# Designing a Minibinder Against a Winged Helix Regulator

The surface covered here belongs to a winged helix-turn-helix transcriptional regulator from Myxococcia. It joins a helical face to the strands and loop of the wing. Lysines and arginines make it strongly positive, but small and greasy side chains sit among those charges. Proteins of this family typically use such regions to hold DNA.

The binder is a 79-residue minibinder that meets this surface with two helices. Structures and outcomes alike are computed, not measured.

Target sequence: MSQKLITAPPSNDQILQMATRLRVLGEPLRLRLVHQLLQGEFNVTALSVQLGTTQPNISKHLKVLQQNGIVTRRTHKSSAFYGIADRSVVTLCDTVRTGLGISA

Starting binder sequence: MSKLERMNAILAELFSIDDKLFKYKDSLKKKLKKEKKKGGKKAKRLRKKIKETEEKEKFIDKLENEMFKLIDEQEEKEQ

Here is the predicted structure of the unmutated complex.
């Protein structure tokens, strides 16, 4: 038996979790949101201006990111702000960028 | 107003309600954190209000997700 039996492949359930993460990040606007939120925390108004789209559209995609544990919402001075919750997305984005030959 | 404009207006109101619920829940959690008697009457009342607010948040989340589906369907029809 090869040594690969010691490092078992992902289960079907783990494959679905991985596929879901990739699908969530496979939306251009959500990738732009992640990139913006790596620079700091922003409210919906600021993000809508920065990304050139409507506040409902921003809120829709933030909800998807939040439901998947990628971003988090917190209160600051009576306003709701969003930030990155799972910093592993930095490594994932860098890996994809390197694989595509895109400079940093 | 077009049908899509009305749907987006409803969605915007749902997001506004969601934001108010989140802020209210945050204020309750801050009050609970300051409470020294964790089994006291005030702490129990705060935990109940937080749970009630979370149930309202779940209901609003459902409505938002349903509106996402309806808007997607309407955009498909208008293409």
């Amino acid at each position: 038996m090869s040594q690969k039996l010691i490092t078992a492949p992902p289960s079907n359930d783990q494959i679905l979790q991985m596929a879901t993460r990739l699908r969530v990040l496979g939306e251009p606007l959500r990738l732009r949101l992640v990139h913006q939120l790596l620079q700091g925390e922003f409210n919906v108004t600021a993000l809508s201006v920065q990304l050139g789209t409507t506040q409902p559209n921003i809120s829709k995609h933030l909800k998807v990111l939040q439901q998947n544990g990628i971003v988090t919402r917190r209160t600051h001075k009576s306003s709701a702000f969003y930030g990155i919750a799972d910093r592993s997305v930095v490594t994932l984005c860098d890996t994809v960028r390197t694989g595509l030959g895109i400079s940093a | 107003m077009s049908k899509l404009e009305r749907m987006n207006a409803i969605l915007a109101e749902l997001f506004s309600i969601d934001d108010k619920l989140f802020k209210y829940k945050d204020s309750l959690k801050k009050k609970l954190k300051k409470e020294k008697k964790k089994g006291g009457k005030k702490a129990k009342r705060l935990r109940k209000k937080i749970k009630e607010t979370e149930e309202k948040e779940k209901f609003i989340d459902k409505l938002e997700n349903e509106m996402f589906k309806l808007i997607d369907e309407q955009e498909e029809k208008e293409q």

On the target, helix residues P56, S59, K60, K63, V64 and Q67 lie beside wing residues R73, R74, T75, S78, S79, A80 and Y82. In the starting model, the binder's helix 1 places F15 against P56, S59 and K60, and F22 against R73, R74, T75 and A80. Its D18 forms salt bridges (paired opposite charges) with K63 and R73, while K23 reaches S78 and S79. From helix 2, D61 and E64 pair with K63, D72 pairs with K60, and F68 rests on K60.

Each trial changes the best design so far, called the reference.

## Trial 1: D19E

It seems that the D19E variant is predicted to bind the target about as strongly as the reference, which stays as it was. Residue 19 is on the binder's helix 1, facing the wing. D19 only grazes the target's R73 and A80; E19 lies against A80. Elsewhere, the binder's N65 gains an H-bond to Q67. The mutation keeps the negative charge and adds a little length, which may be why so little changes.

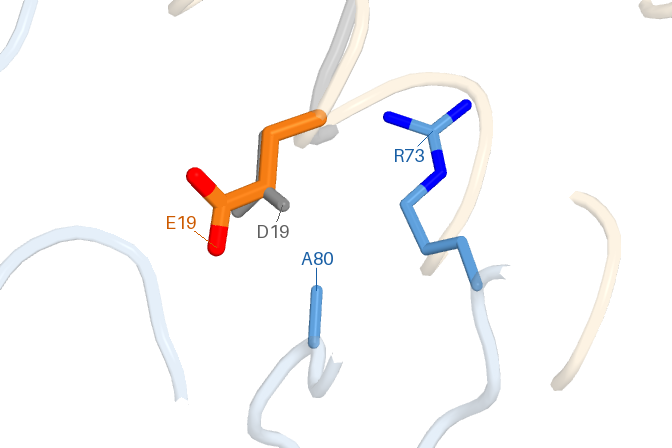
D19E on the binder, with the target's R73 and A80; the old side chain is gray, the new one orange and the target's residues blue. Dashes in these pictures mark polar contacts in a single prediction; some don't hold up in repeat predictions, and the text doesn't count them.

## Trial 2: D19N

Comment attached to D19N: predicted to hurt binding, so the reference stays. At the same helix 1 position, D19 has slight contact with the target's R73 and A80, while the model cannot place N19 with confidence. Asparagine is close to aspartate in size but carries no charge. The likely cost is losing a negative group near the positive R73.

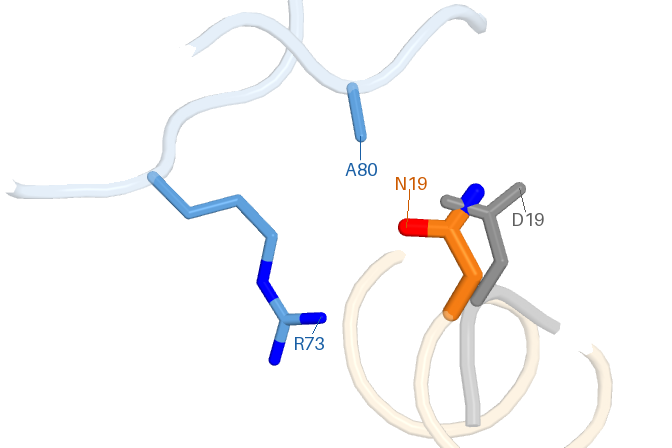
D19N on the binder, with the target's R73 and A80.

## Trial 3: F15G and D72E

The predicted grip of the F15G, D72E variant on the target is looser than before, and the reference is kept. On helix 1, F15 covers the target's P56, S59 and K60; G15 has no side chain with which to do so. On helix 2, D72 forms a salt bridge with K60, but E72 has no reliable placement despite keeping the charge. Losing the aromatic surface probably matters, though the pair cannot be separated.

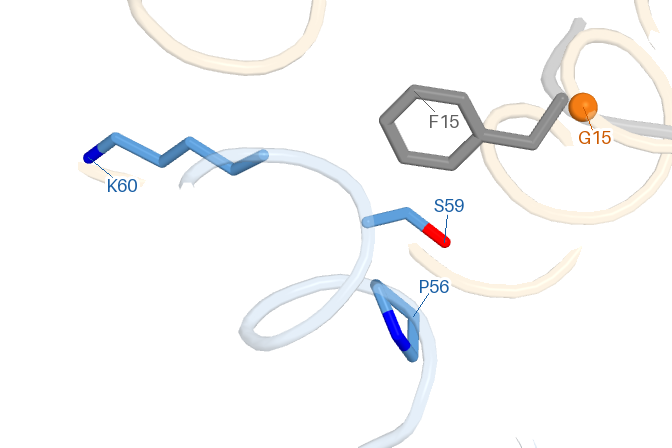
F15G on the binder, with the target's P56, S59 and K60.

## Trial 4: K23I

Scored K23I. Verdict: a large predicted gain. The mutation is carried forward into a new reference. Residue 23 lies on helix 1, over the wing. K23 makes an H-bond to the backbone of the target's S78 and rests on S79. I23 gives up that H-bond and instead nestles against T75, S78 and S79. The binder's D19 also gains a salt bridge with R73. An uncharged, greasy side chain probably suits these small neighbors better than a lysine on an already positive surface.

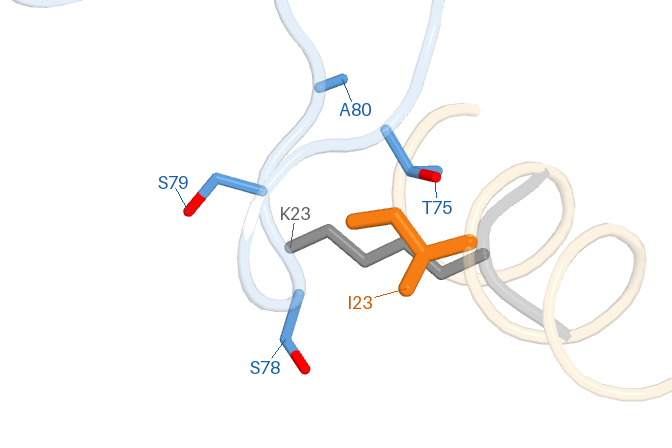
K23I on the binder, with the target's T75, S78, S79 and A80.

## Trial 5: M7Y

The binder is altered by M7Y. Its predicted grip on the target is thereby kept about as it was, and the reference does not change. Residue 7 is near the start of helix 1. Neither M7 nor Y7 has a steady contact with the target, so even a large change in shape, from a flexible chain to an aromatic ring, has little to act on.

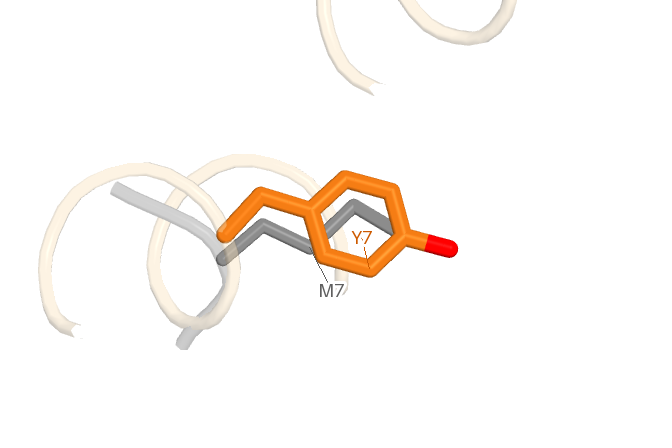
M7Y on the binder, with no target residue close enough to be drawn.

## Trial 6: D19G, F22N and N65T

It seems that the D19G, F22N, N65T variant is predicted to bind the target far less strongly than the reference, which is retained. In the reference, helix 1 supplies D19, paired with the target's R73, and F22, lying across R73, R74 and T75. N65, on helix 2, comes only marginally close to Q67. None of the three replacements is placed confidently. Together they remove a charge and a broad aromatic surface, a plausible reason for the fall, but the trial cannot divide the blame.

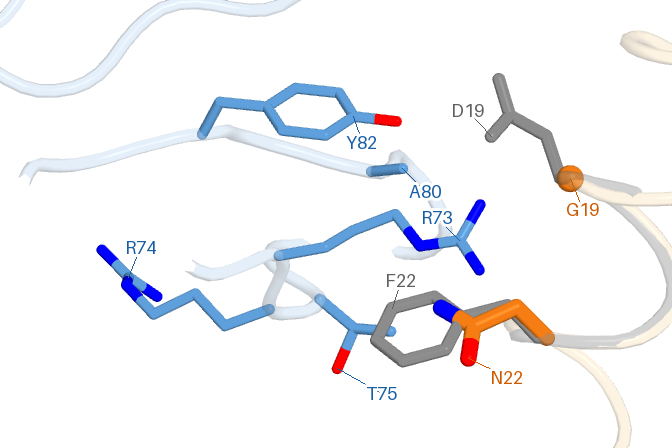
D19G and F22N on the binder, laid onto the earlier design's pose, with the target's R73, R74, T75, A80 and Y82.

## Trial 7: F15L

Comment attached to F15L: predicted to help binding. L15 joins I23 in the new reference. On helix 1, F15 touches the target's P56, S59 and K60; L15 leaves P56, keeps S59 and K60, and adds K63. Other binder residues gain contacts too: L11 with K60, D19 with Y82 through an H-bond, and N65 with Q67 through another. Leucine is greasy like phenylalanine but smaller, and may let the helix settle better here.

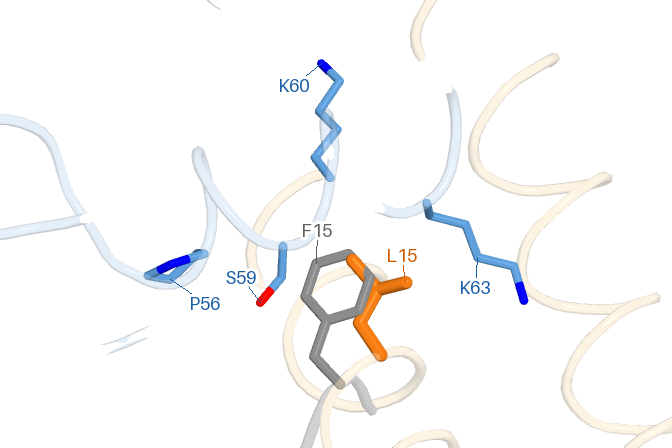
F15L on the binder, with the target's P56, S59, K60 and K63.

## Trial 8: E64D and F68Q

The predicted grip of the E64D, F68Q variant on the target is much looser than before, so the reference remains. Both residues are on helix 2. D64 preserves the salt bridge that E64 makes with the target's K63. F68 covers K60, K63 and V64, whereas Q68 keeps only K60. Replacing a greasy side chain with a polar one beside V64 is a likely weakness, although E64D has not been tested alone.

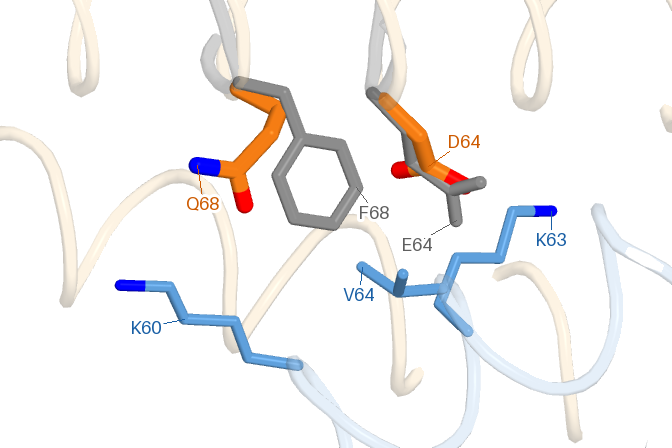
E64D and F68Q on the binder, with the target's K60, K63 and V64.

## Trial 9: D19E and D26G

Scored D19E with D26G. Verdict: a predicted gain. Both mutations are carried forward. On helix 1, D19 has a salt bridge with the target's R73 and an H-bond to Y82; E19 keeps the H-bond but exchanges the salt bridge for contact with A80. D26, farther along the helix, has an H-bond to T75, and G26 retains only a faint touch there. The binder's F22 also reaches A80. Glutamate's extra length may help it meet A80, but the contacts do not fully explain the gain, and it belongs to the pair.

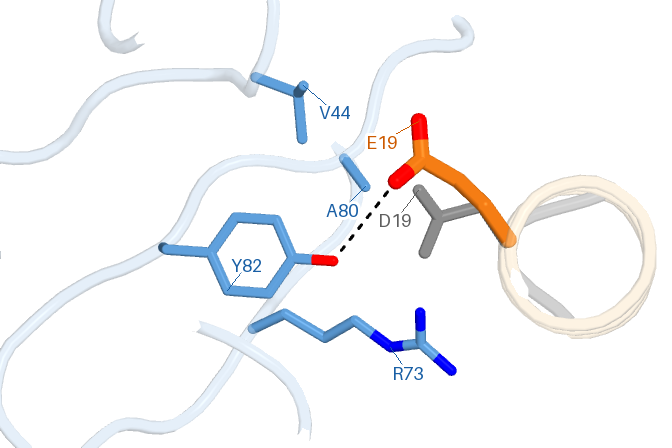
D19E on the binder, with the target's V44, R73, A80 and Y82.

## Trial 10: A12V, F22Q and D61S

The binder is altered by A12V, F22Q and D61S. Its predicted grip on the target is thereby greatly loosened, and the reference stands. On helix 1, A12 sits against the target's P56 and F22 spans R73, R74, T75 and A80. On helix 2, D61 pairs with K63. The replacements all lack a confident placement. Glutamine cannot offer F22's aromatic face, and serine cannot offer D61's charge; either loss could contribute, as could the bulkier V12.

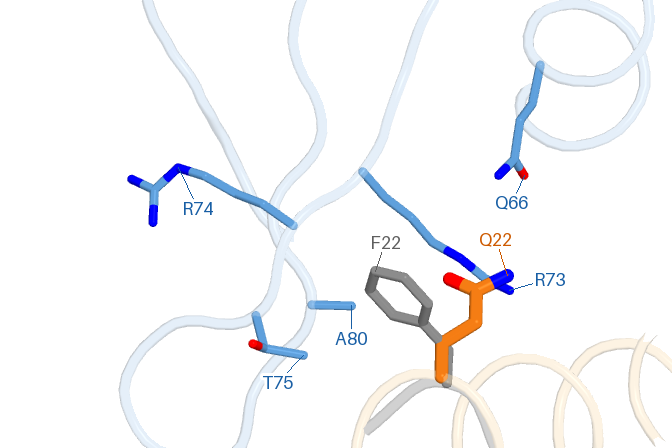
F22Q on the binder, laid onto the earlier design's pose, with the target's Q66, R73, R74, T75 and A80.

## Trial 11: D18T

It seems that the D18T variant is predicted to bind the target far less strongly than the reference, which is unchanged. D18 is on helix 1, between two positive target residues, K63 and R73, and forms salt bridges with both. T18 keeps only a slight contact with R73, and the binder's E19 loses its H-bond to Y82. As this is a single mutation, the fall can be assigned to it, most likely because threonine has no charge to offer.

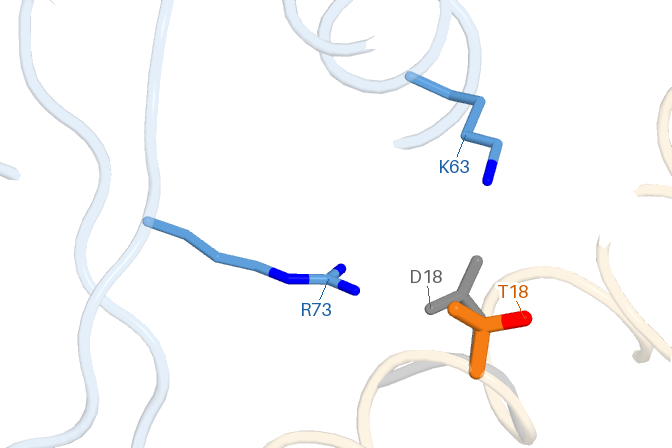
D18T on the binder, with the target's K63 and R73.

## Trial 12: D18A and I23L

Comment attached to D18A with I23L: predicted to hurt binding. The reference is kept. On helix 1, D18 bridges to the target's K63 and R73, while A18 has no steady contact at all. L23 touches the same S78, S79 and A80 as I23. The E19 H-bond to Y82 disappears again. The missing charge at 18 is the likelier cause, but the trial does not isolate it from the change at 23.

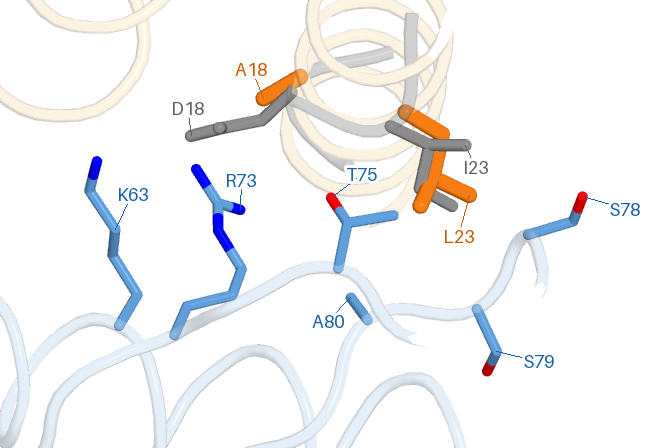
D18A and I23L on the binder, with the target's K63, R73, T75, S78, S79 and A80.

## Trial 13: E19F and G26H

The predicted grip of the E19F, G26H variant on the target is far looser than before, and the reference holds. On helix 1, E19 lies against the target's A80 and has an H-bond to Y82; G26 only skims T75. Neither F19 nor H26 is placed with confidence. Phenylalanine has no polar group to replace glutamate's H-bond, one possible reason, but H26 may also play a part.

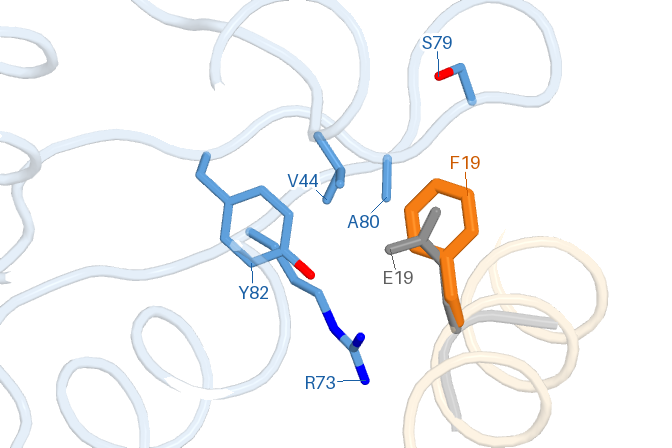
E19F on the binder, laid onto the earlier design's pose, with the target's V44, R73, S79, A80 and Y82.

## Trial 14: L15K

Scored L15K. Verdict: a large predicted loss, leaving the reference in place. On helix 1, L15 rests on the target's S59, K60 and K63, but K15 has no trustworthy position. The mutation brings a positive charge towards two lysines, so repulsion is the probable reason.

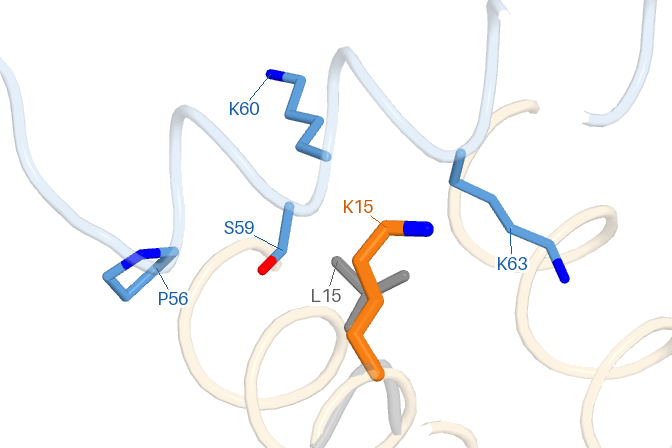
L15K on the binder, laid onto the earlier design's pose, with the target's P56, S59, K60 and K63.

## Trial 15: L15Y

The binder is altered by L15Y. Its predicted grip on the target is thereby greatly loosened, so L15 stays in the reference. Y15 still meets the target's S59 and K60 but loses K63. Other binder contacts vanish as well: L11 with K60, E19 with Y82, and F68 with K63. The larger, more polar tyrosine may disturb the fit around it.

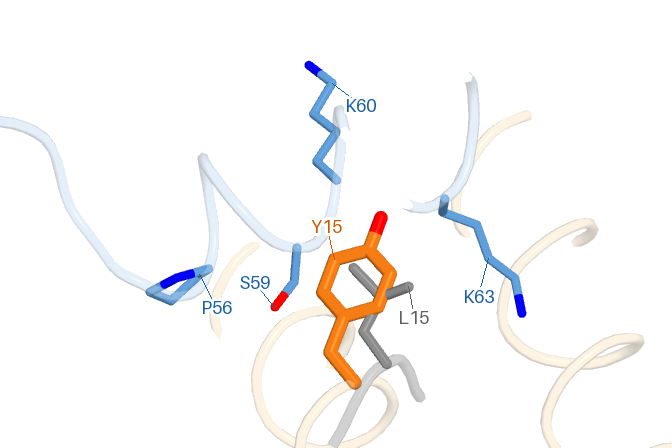
L15Y on the binder, with the target's P56, S59, K60 and K63.

## Trial 16: E57L, D61Q and F68L

It seems that the E57L, D61Q, F68L variant is predicted to bind the target more strongly than the reference. All three mutations, on helix 2, are carried forward. Residue 57 stays at the margin of R73 either way. D61 loses its salt bridge with the target's K63, and Q61 has only light contact with K63 and R73. L68 keeps K63 and V64 but leaves K60. Elsewhere, D18 loses K63 while E75 gains a salt bridge with K60. L68 remains greasy beside V64, which may help, but the contacts are mixed and the credit is shared.

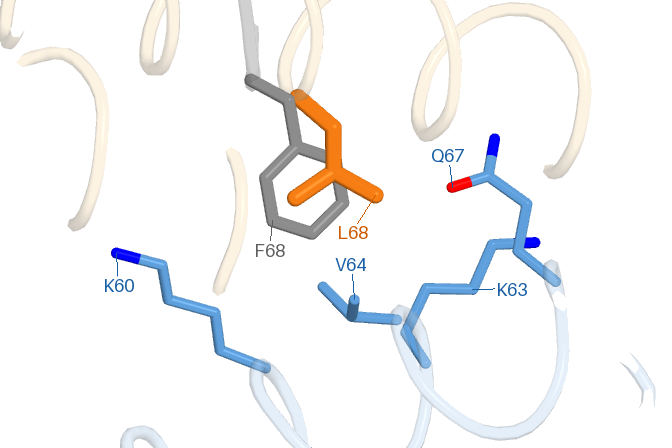
F68L on the binder, with the target's K60, K63, V64 and Q67.

## Trial 17: M7L

Comment attached to M7L: predicted not to matter for binding. The reference stays as it was. Like M7, L7 has no steady contact with the target. One greasy side chain replaces another away from the interface, in keeping with the flat result.

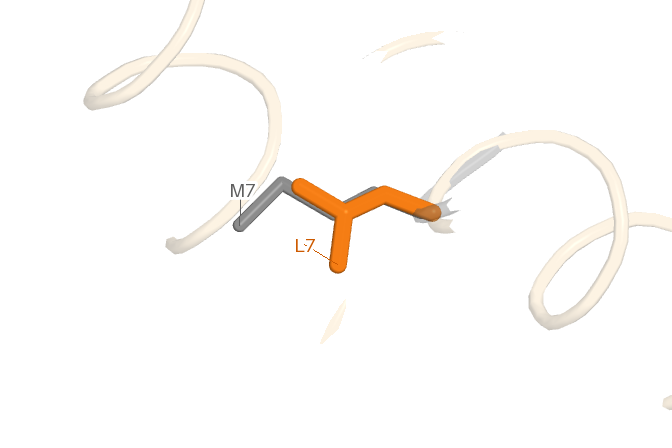
M7L on the binder, with no target residue close enough to be drawn.

## Trial 18: A12M and E75Q

The predicted grip of the A12M, E75Q variant on the target is far looser than before, and the reference is retained. On helix 1, A12 lightly meets the target's P56; M12 instead lies against R23, V24 and V64. On helix 2, E75 gives up its salt bridge with K60, and Q75 forms H-bonds to K63 and Q67. The binder's E19 also leaves A80, and L68 leaves V64. The much larger methionine may force a different fit, though E75Q could contribute.

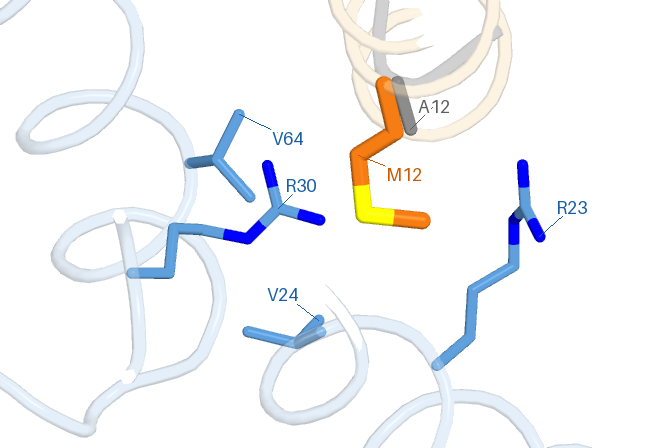
A12M on the binder, with the old binder laid onto the new pose and the target's R23, V24, R30 and V64.

## The best design

The best design is the reference reached in trial 16. It carries F15L, D19E, K23I, D26G, E57L, D61Q and F68L, and is predicted to bind far more strongly than the starting design. Whether it binds in reality is unknown.

Final binder sequence: MSKLERMNAILAELLSIDEKLFIYKGSLKKKLKKEKKKGGKKAKRLRKKIKETEEKLKFIQKLENEMLKLIDEQEEKEQ

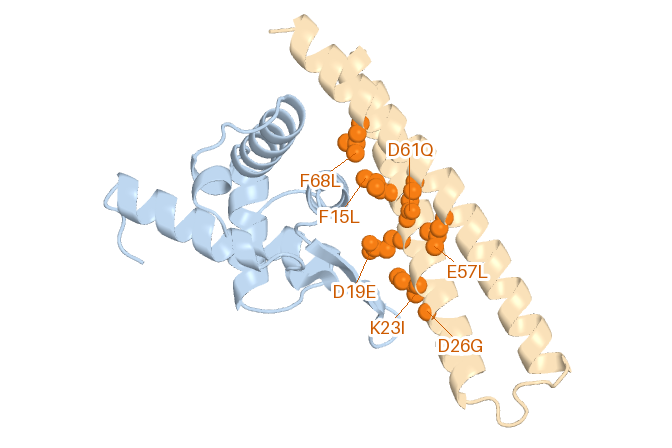
The whole final complex, with the target pale blue, the binder pale orange and the side chains that differ from the start shown as orange spheres.

## What this target wants from a binder

The predictions favor greasy side chains set among well-placed negative charges. On helix 1, position 15 wants leucine, against S59, K60 and K63: phenylalanine is acceptable but weaker, while lysine and tyrosine are each costly. Position 23 favors isoleucine over lysine beside the wing's small residues; leucine there remains unresolved.

Position 18 wants aspartate, facing R73 and sometimes K63, since threonine alone is costly. Position 19 favors an acid. Glutamate serves in the best design, and asparagine alone weakens the starting one. F22 is worth keeping across R73, R74, T75 and A80, although both of its replacements were tested only alongside other mutations.

On helix 2, position 68 appears to want a greasy residue near K63 and V64, with leucine in the best design. E64 and E75 offer negative charge to K63 and K60, but neither is tested alone. The salt bridge from D61 seems dispensable, at least when E57L and F68L accompany its loss.

What to avoid, on these predictions, is added positive charge at 15 and lost negative charge at 18. Bulk at 12 is also suspect, though never isolated. Position 7 tolerates change, so effort is better spent where the binder meets the target.